# Side-chain replacements in a minibinder against a bacterial acetyltransferase

The target was the bacterial [ribosomal protein bS18]-alanine N-acetyltransferase: MKEGDLPYILEIENVSFPNPWHEITFRGEIYNQPISYPFVIIFKPQKKIIGYLVFWQIKERMQINNIAIHPDYRRMGIAEAVLHQVLSEVRMGEIKFVTLEVRPSNIAARTLYNKLGFDVLGIKENYYHDPPEPALVMGKKL

The starting design was a 63-residue minibinder: MEGITEEEAERFADERGSVPWAVLEAEVDGEPLYVLLLTVPYSPRQRRRLRRRWRRFWRRLRR

Predicted starting complex, target first:
Amino acid sequence: MKEGDLPYILEIENVSFPNPWHEITFRGEIYNQPISYPFVIIFKPQKKIIGYLVFWQIKERMQINNIAIHPDYRRMGIAEAVLHQVLSEVRMGEIKFVTLEVRPSNIAARTLYNKLGFDVLGIKENYYHDPPEPALVMGKKL
Amino acid sequence: MEGITEEEAERFADERGSVPWAVLEAEVDGEPLYVLLLTVPYSPRQRRRLRRRWRRFWRRLRR
């Protein structure tokens, strides 16, 4: 992910979440070295950005901060395939645990994470805004 | 069906100042299509590490 990608990323972000990240948040991830791993997901042959993934690695822990696929490319198993491959690759390194936060109302994301072997670890009250929701904290041992 | 080659993935990533991280096969309208994950290294040392990781990934994929 680079600054020139942000217009395309924000177009996806703004139609994917109730309270989307702002440009400054993505810029923060691009420059949060060596913690942040901001990826773009490219569709070949059209060479089009169709999604993105941002995660943090701190020692043996990984935290998935954001993932989205462009609406026109959903229902093709792309998000599942991306996460499965990413988890397979990071377990070959030193990462032992993966966590994320998700809105309870985001049934599609929760279904995906359950399918990938994530379990609910806890709840963060007053976490999400506009609309207000707690966060489900989900995790997986690698 | 045609896939992406290692050289194509590397060339596309280089044009963007990036390193390829993974290639996956997806399906759109019954056609096999390829998804490429790219990242931008923040240093020459990280670039070398990411390229080494990419070559290990590609060797496993080729099997």
């Amino acid at each position: 992910m680079k600054e020139g990608d942000l217009p395309y990323i924000l177009e996806i972000e703004n139609v994917s979440f109730p309270n989307p990240w702002h440009e400054i948040t993505f810029r923060g991830e691009i420059y949060n070295q060596p913690i942040s791993y901001p990826f773009v997901i490219i569709f070949k042959p059209q060479k089009k950005i169709i999604g993105y993934l941002v995660f943090w690695q701190i020692k043996e822990r990984m935290q998935i901060n954001n993932i989205a696929i462009h609406p026109d490319y959903r229902r093709m198993g792309i998000a599942e395939a991306v996460l499965h491959q990413v988890l397979s690759e990071v377990r070959m390194g030193e990462i032992k645990f993966v966590t994320l936060e998700v809105r309870p109302s985001n049934i599609a994301a929760r279904t995906l994470y359950n399918k990938l072997g994530f379990d609910v670890l806890g709840i963060k009250e007053n976490y999400y805004h506009d609309p207000p929701e707690p966060a489900l904290v989900m995790g997986k041992k690698l | 069906m045609e896939g992406i080659t290692e050289e194509e993935a590397e060339r596309f990533a280089d044009e963007r100042g990036s390193v390829p991280w993974a290639v996956l096969e997806a399906e759109v309208d019954g056609e096999p299509l390829y998804v490429l994950l790219l990242t931008v290294p923040y240093s020459p040392r990280q670039r070398r590490r990411l390229r080494r990781r990419w070559r290990r990934f590609w060797r496993r994929l080729r099997r």

The site centred on a target strand running through Val40 and Ile42, which paired backbone to backbone with the binder's second strand. Beside it, a target helix presented Ala81, Val82, Gln85 and Val86 to the binder's first strand, and Glu89 and Met92 to its second helix. The binder's first helix lay near target Lys2, Asp5 and Lys47, while a binder loop reached target Gln33 and Pro34. All structures and binding effects here came from computation rather than measurement.

## R60G

Replacing binder Arg60 with glycine was predicted to impair binding severely. Near the end of the second helix, the arginine had formed a salt bridge with target Glu89 and rested against Met92. Glycine can do neither and tends to destabilize helices, which may be why the variant could not be placed reliably. The starting design remained the current lead.

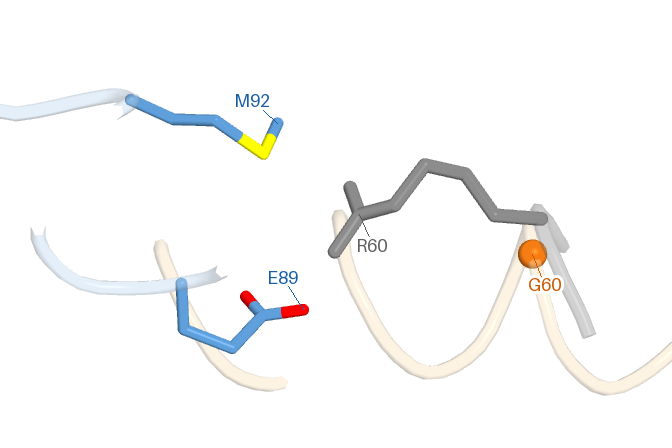
R60G beside target Glu89 and Met92, with the old side chain in gray, the new residue in orange and target residues in blue. Only one of the repeated predictions is pictured each time, with dashes for its possible hydrogen bonds; some don't hold up in repeat predictions, and the text doesn't count them.

## L36D

Predicted binding was far weaker with L36D, and it was dropped. Binder Leu36, in the second strand, had shared a backbone hydrogen bond with target Ile42. The variant had no dependable bound arrangement. Aspartate is a poor strand former, so it probably undermined the pairing.

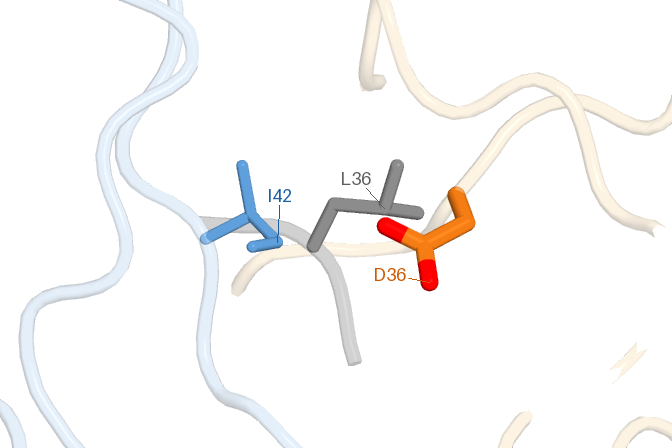
L36D near target Ile42, with the variant laid onto the earlier design's pose.

## L24V

In the first strand, L24V was predicted to improve binding greatly, and this design became the current lead. Valine touched the same target residues as leucine: Ala81, Val82 and Gln85. Elsewhere, binder Leu33 reached target Ile78 and binder Val35 reached target Ile41, although binder Tyr34 lost its backbone bond to target Lys44. The shorter, strand-favoring valine may have let the sheet settle more snugly against the target helix.

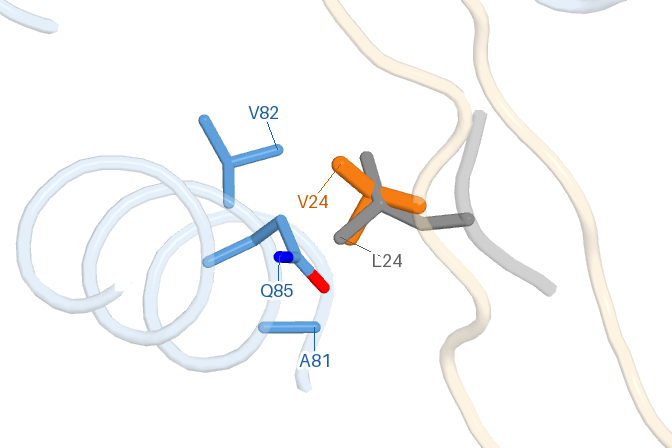
L24V with target Ala81, Val82 and Gln85.

## V24Y and L33I

Together, V24Y and L33I were predicted to be very harmful, and neither was kept. Binder Val24 had faced target Ala81, Val82 and Gln85, and binder Leu33 had met target Phe43 and Ile78. No convincing complex emerged for the variant. A tyrosine ring could well be too bulky against that helix, but its effect could not be separated from the isoleucine's.

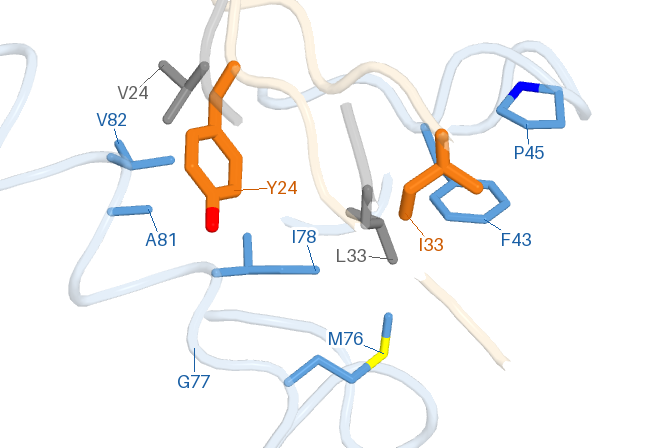
V24Y and L33I among target residues including Phe43, Ile78, Ala81 and Val82.

## L33E

The second-strand replacement L33E left predicted binding essentially unchanged, so the current lead stood. Glutamate still lay against target Phe43 but gave up leucine's contact with Ile78. Perhaps in compensation, binder Val35 reached target Phe43 and binder Tyr34 recovered its backbone bond to target Lys44.

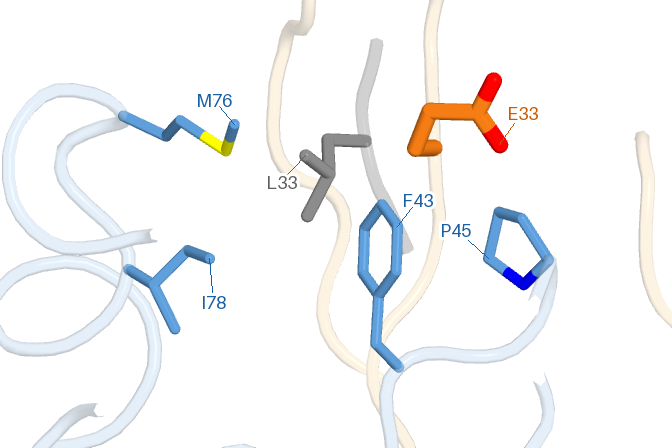
L33E with target Phe43, Pro45, Met76 and Ile78.

## L36Y and R53F

A design combining L36Y and R53F had weaker predicted binding and was set aside. Binder Tyr36 kept the backbone bond to target Ile42 and added side-chain contacts with Ile42 and Lys44. In the binder's second helix, Phe53 only grazed target Glu89, where arginine had made a salt bridge. Losing that charge pair may have outweighed the added packing, though neither replacement was tested alone.

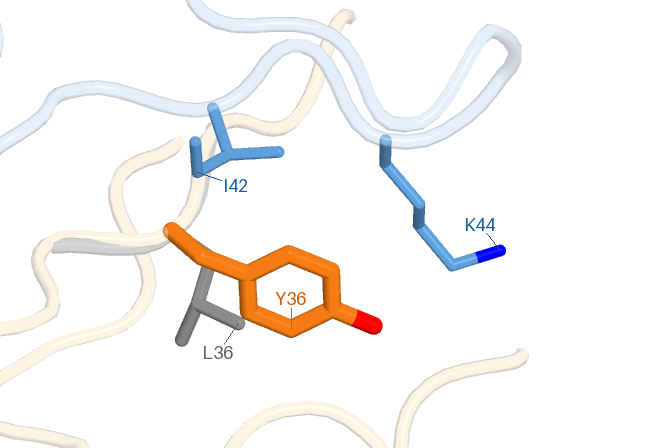
L36Y beside target Ile42 and Lys44.

## A26Y and L38W

Predicted binding fell sharply with A26Y and L38W, and both were discarded. Binder Ala26, in the first strand, had touched target Ile78. Binder Leu38, in the second, had bonded to the backbone of target Val40 and leaned on Ile42. The variant's position was uncertain, so crowding by one or both large rings is only a plausible explanation.

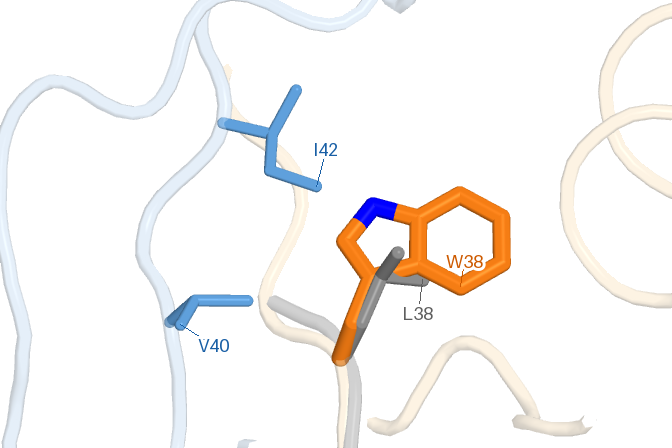
L38W with target Val40 and Ile42.

## V40R and F57D

The pair V40R and F57D was predicted to be harmless overall, but did not displace the current lead. Binder Val40, in a loop, had only brushed target Met1 and Lys2, whereas arginine hydrogen-bonded to the backbone of target Glu29, Ile30 and Ser36. In the second helix, binder Asp57 lost phenylalanine's contacts with target Gln85 and Glu89, and binder Arg60 lost its salt bridge. A gain in one region may have cancelled a loss in the other.

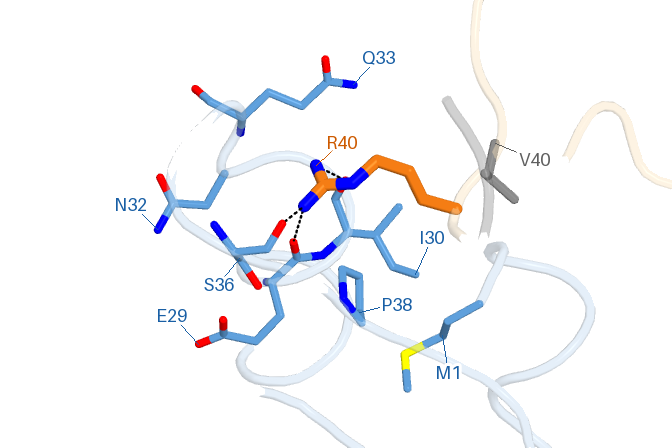
V40R among target residues including Glu29, Ile30, Gln33, Ser36 and Pro38.

## M1F and F12V

M1F with F12V made little difference to predicted binding and was not carried forward. The binder's first residue had no lasting target contact in either form. In the first helix, binder Val12 retained phenylalanine's contact with target Lys47 but no longer reached Ile42, suggesting that the ring was dispensable.

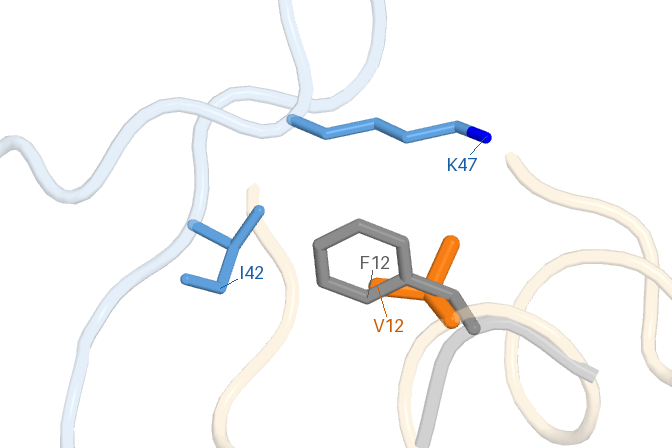
F12V beside target Ile42 and Lys47.

## R60V

R60V was predicted to be very harmful, so arginine stayed. Valine made no steady contact with the target, forfeiting both the salt bridge to Glu89 and the packing against Met92. Taken with the glycine result, this pointed to a need for a long, positive side chain, although both substitutes also suit a helix less well than arginine does.

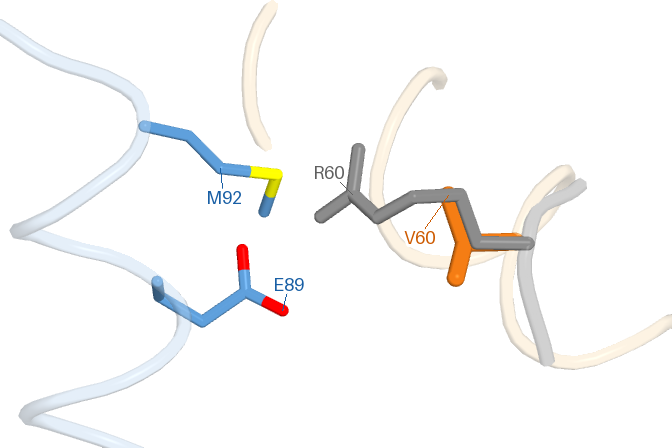
R60V with target Glu89 and Met92.

## F57N

With F57N, predicted binding was weaker, and the current lead was retained. Binder Phe57 had covered target Gln85 and Glu89, while asparagine hydrogen-bonded to Glu89 and touched Met92. Binder Leu61 also gained contacts there, but binder Arg60 lost its salt bridge. The new interactions apparently did not repay the loss of the ring and that charge pair.

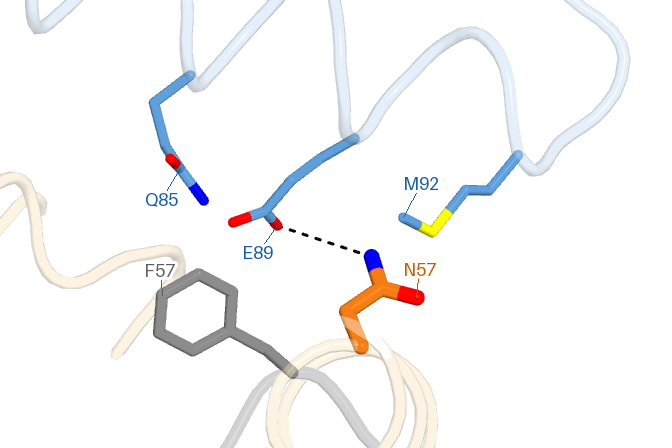
F57N with target Gln85, Glu89 and Met92.

## R16Y

The first-helix replacement R16Y was predicted to be neutral and was not adopted. Binder Arg16 had formed a salt bridge with target Asp5 while sitting near the like charge of Lys2. Tyrosine removed that repulsion, made hydrogen bonds with target Met1, Lys2 and Asp5, and touched Val40. However, the salt bridge was gone and binder Leu38 lost contact with target Ile42, so the trade seems to have been even.

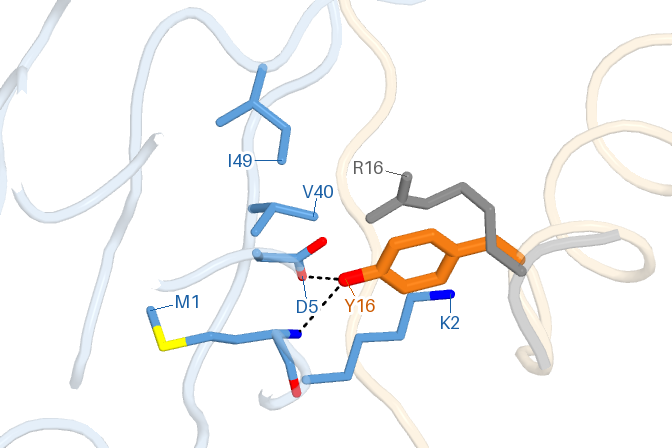
R16Y among target Met1, Lys2, Asp5, Val40 and Ile49.

## T39I and Y42R

Combining T39I and Y42R was predicted to be helpful, and this design became the current lead. At the end of the second strand, binder Ile39 gave up threonine's hydrogen bond to the backbone of target Pro38 and nestled against Tyr37, Pro38 and Phe39. In the following loop, binder Tyr42 had rested on target Gln33 and Pro34. Arginine kept the Pro34 contact and bonded to the backbone of target Glu29, Ile30, Gln33 and Ser36. Its guanidinium group is well suited to clustered carbonyl oxygens, but either replacement could have supplied the gain.

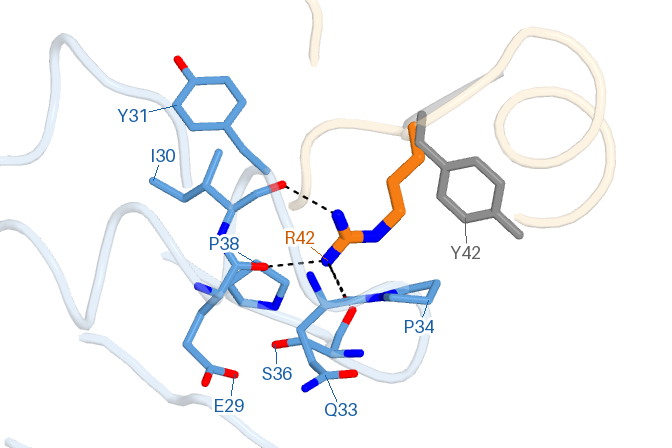
Y42R among target residues including Glu29, Ile30, Gln33, Pro34 and Ser36.

## L38G and R49H

The design carrying L38G and R49H had much weaker predicted binding and went no further. Binder Gly38 preserved the backbone bond to target Val40 but lost leucine's contact with Ile42. Binder Arg49, in the second helix, had scarcely reached target Tyr37, and histidine made no stable contact. Glycine's missing side chain and flexibility were the likelier cause, though this was not isolated.

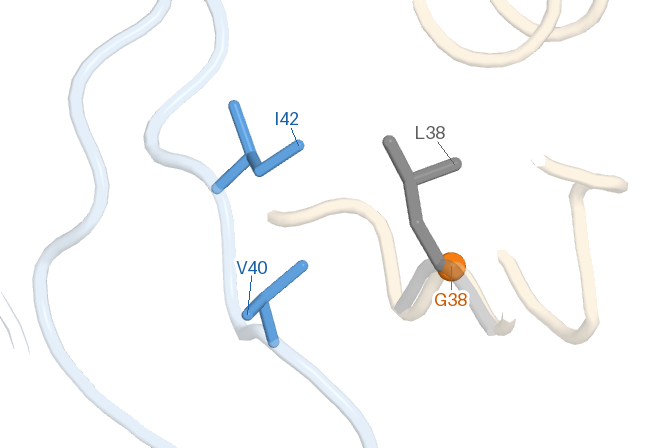
L38G beside target Val40 and Ile42.

## W21L

W21L was predicted to impair binding greatly, and tryptophan was retained. From the first strand, binder Trp21 had spanned target Phe39, Val86, Glu89 and Val90, bridging strand and helix. Leucine reached only Phe39. Binder Arg53 also lost its salt bridge, and binder Leu37 its contact with target Ile41, so the broad indole probably helped seat neighboring parts of the interface.

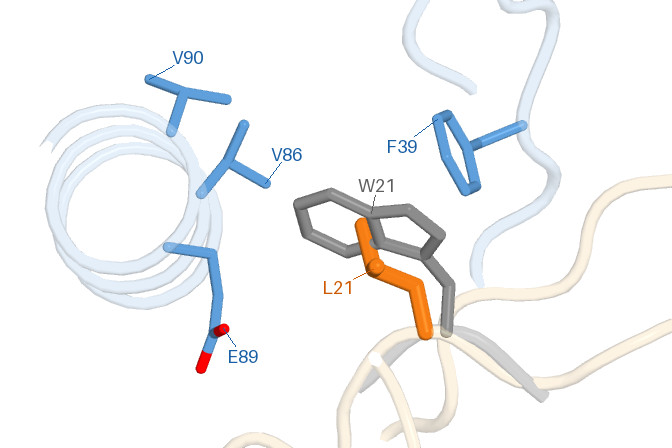
W21L with target Phe39, Val86, Glu89 and Val90.

## A26I and L33E

Predicted binding was stronger with A26I and L33E, and both entered the current lead. Binder Ile26 touched target Ile78, as alanine had. Binder Glu33 again kept target Phe43 and released Ile78, while binder Val35 gained contact with Phe43. Because L33E alone had been neutral in an earlier background, isoleucine was the likelier contributor, perhaps by covering Ile78 more fully and favoring the strand.

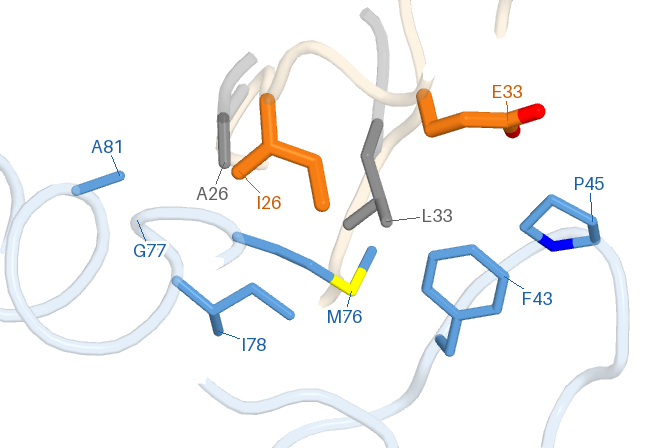
A26I and L33E among target residues including Phe43, Met76, Ile78 and Ala81.

## I4E and R53I

I4E together with R53I was predicted to be harmful, and neither was kept. Binder Ile4, in the N-terminal loop, had lain against target Lys44, but glutamate found no steady partner despite its opposite charge. Binder Ile53 still touched target Glu89 but could not form a salt bridge. Both designs lacking Arg53 thus fared worse, which hints that its charge mattered, although each carried a second replacement.

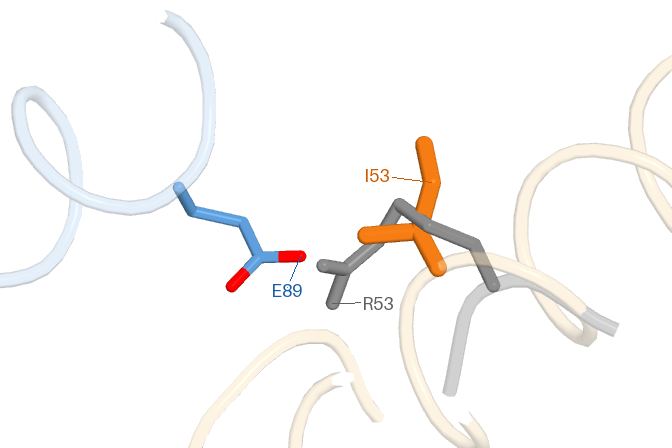
R53I beside target Glu89.

## The final design

The best design overall carried L24V, A26I, L33E, T39I and Y42R, and its predicted binding was far stronger than that of the start, with a confidently modelled interface.

Its sequence was: MEGITEEEAERFADERGSVPWAVVEIEVDGEPEYVLLLIVPRSPRQRRRLRRRWRRFWRRLRR

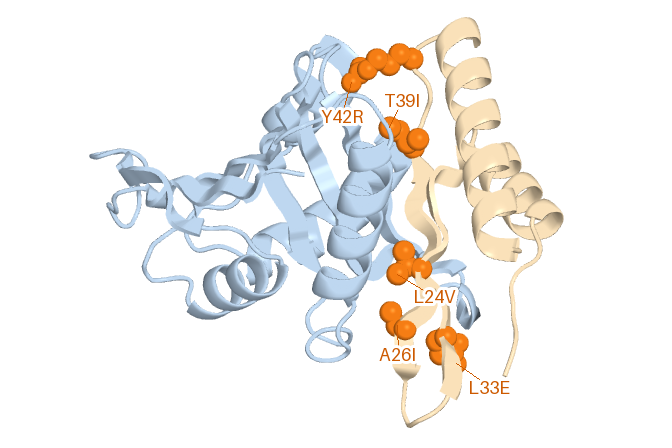
The whole final complex, with the target in pale blue, the binder in pale orange and side chains that differ from the start as orange spheres.

## What this target wants from a binder

The predictions favored a binder strand paired through positions 34, 36 and 38 with target Lys44, Ile42 and Val40, with leucine retained at 36 and 38. Against the adjacent target helix, they favored hydrophobic binder residues of particular sizes: a broad tryptophan at 21, a compact valine at 24 and probably isoleucine at 26.

Around that core, the preferred binder had Arg60 and probably Arg53 pairing with target Glu89, and Phe57 between them. Binder Ile39 and Arg42 were favored as a pair, one against target Tyr37 and Phe39, the other bonding to the target backbone between Glu29 and Ser36. Binder positions 12, 16 and 33 appeared more tolerant.

The predictions argued against shrinking binder Trp21 or giving up the salt bridges to target Glu89. They also disfavored aspartate in the pairing strand and, on the less certain evidence of paired replacements, glycine at 38 or large rings at 24, 26 and 38. Extra contacts alone were no assurance of stronger predicted binding, especially when an existing charge pair was lost.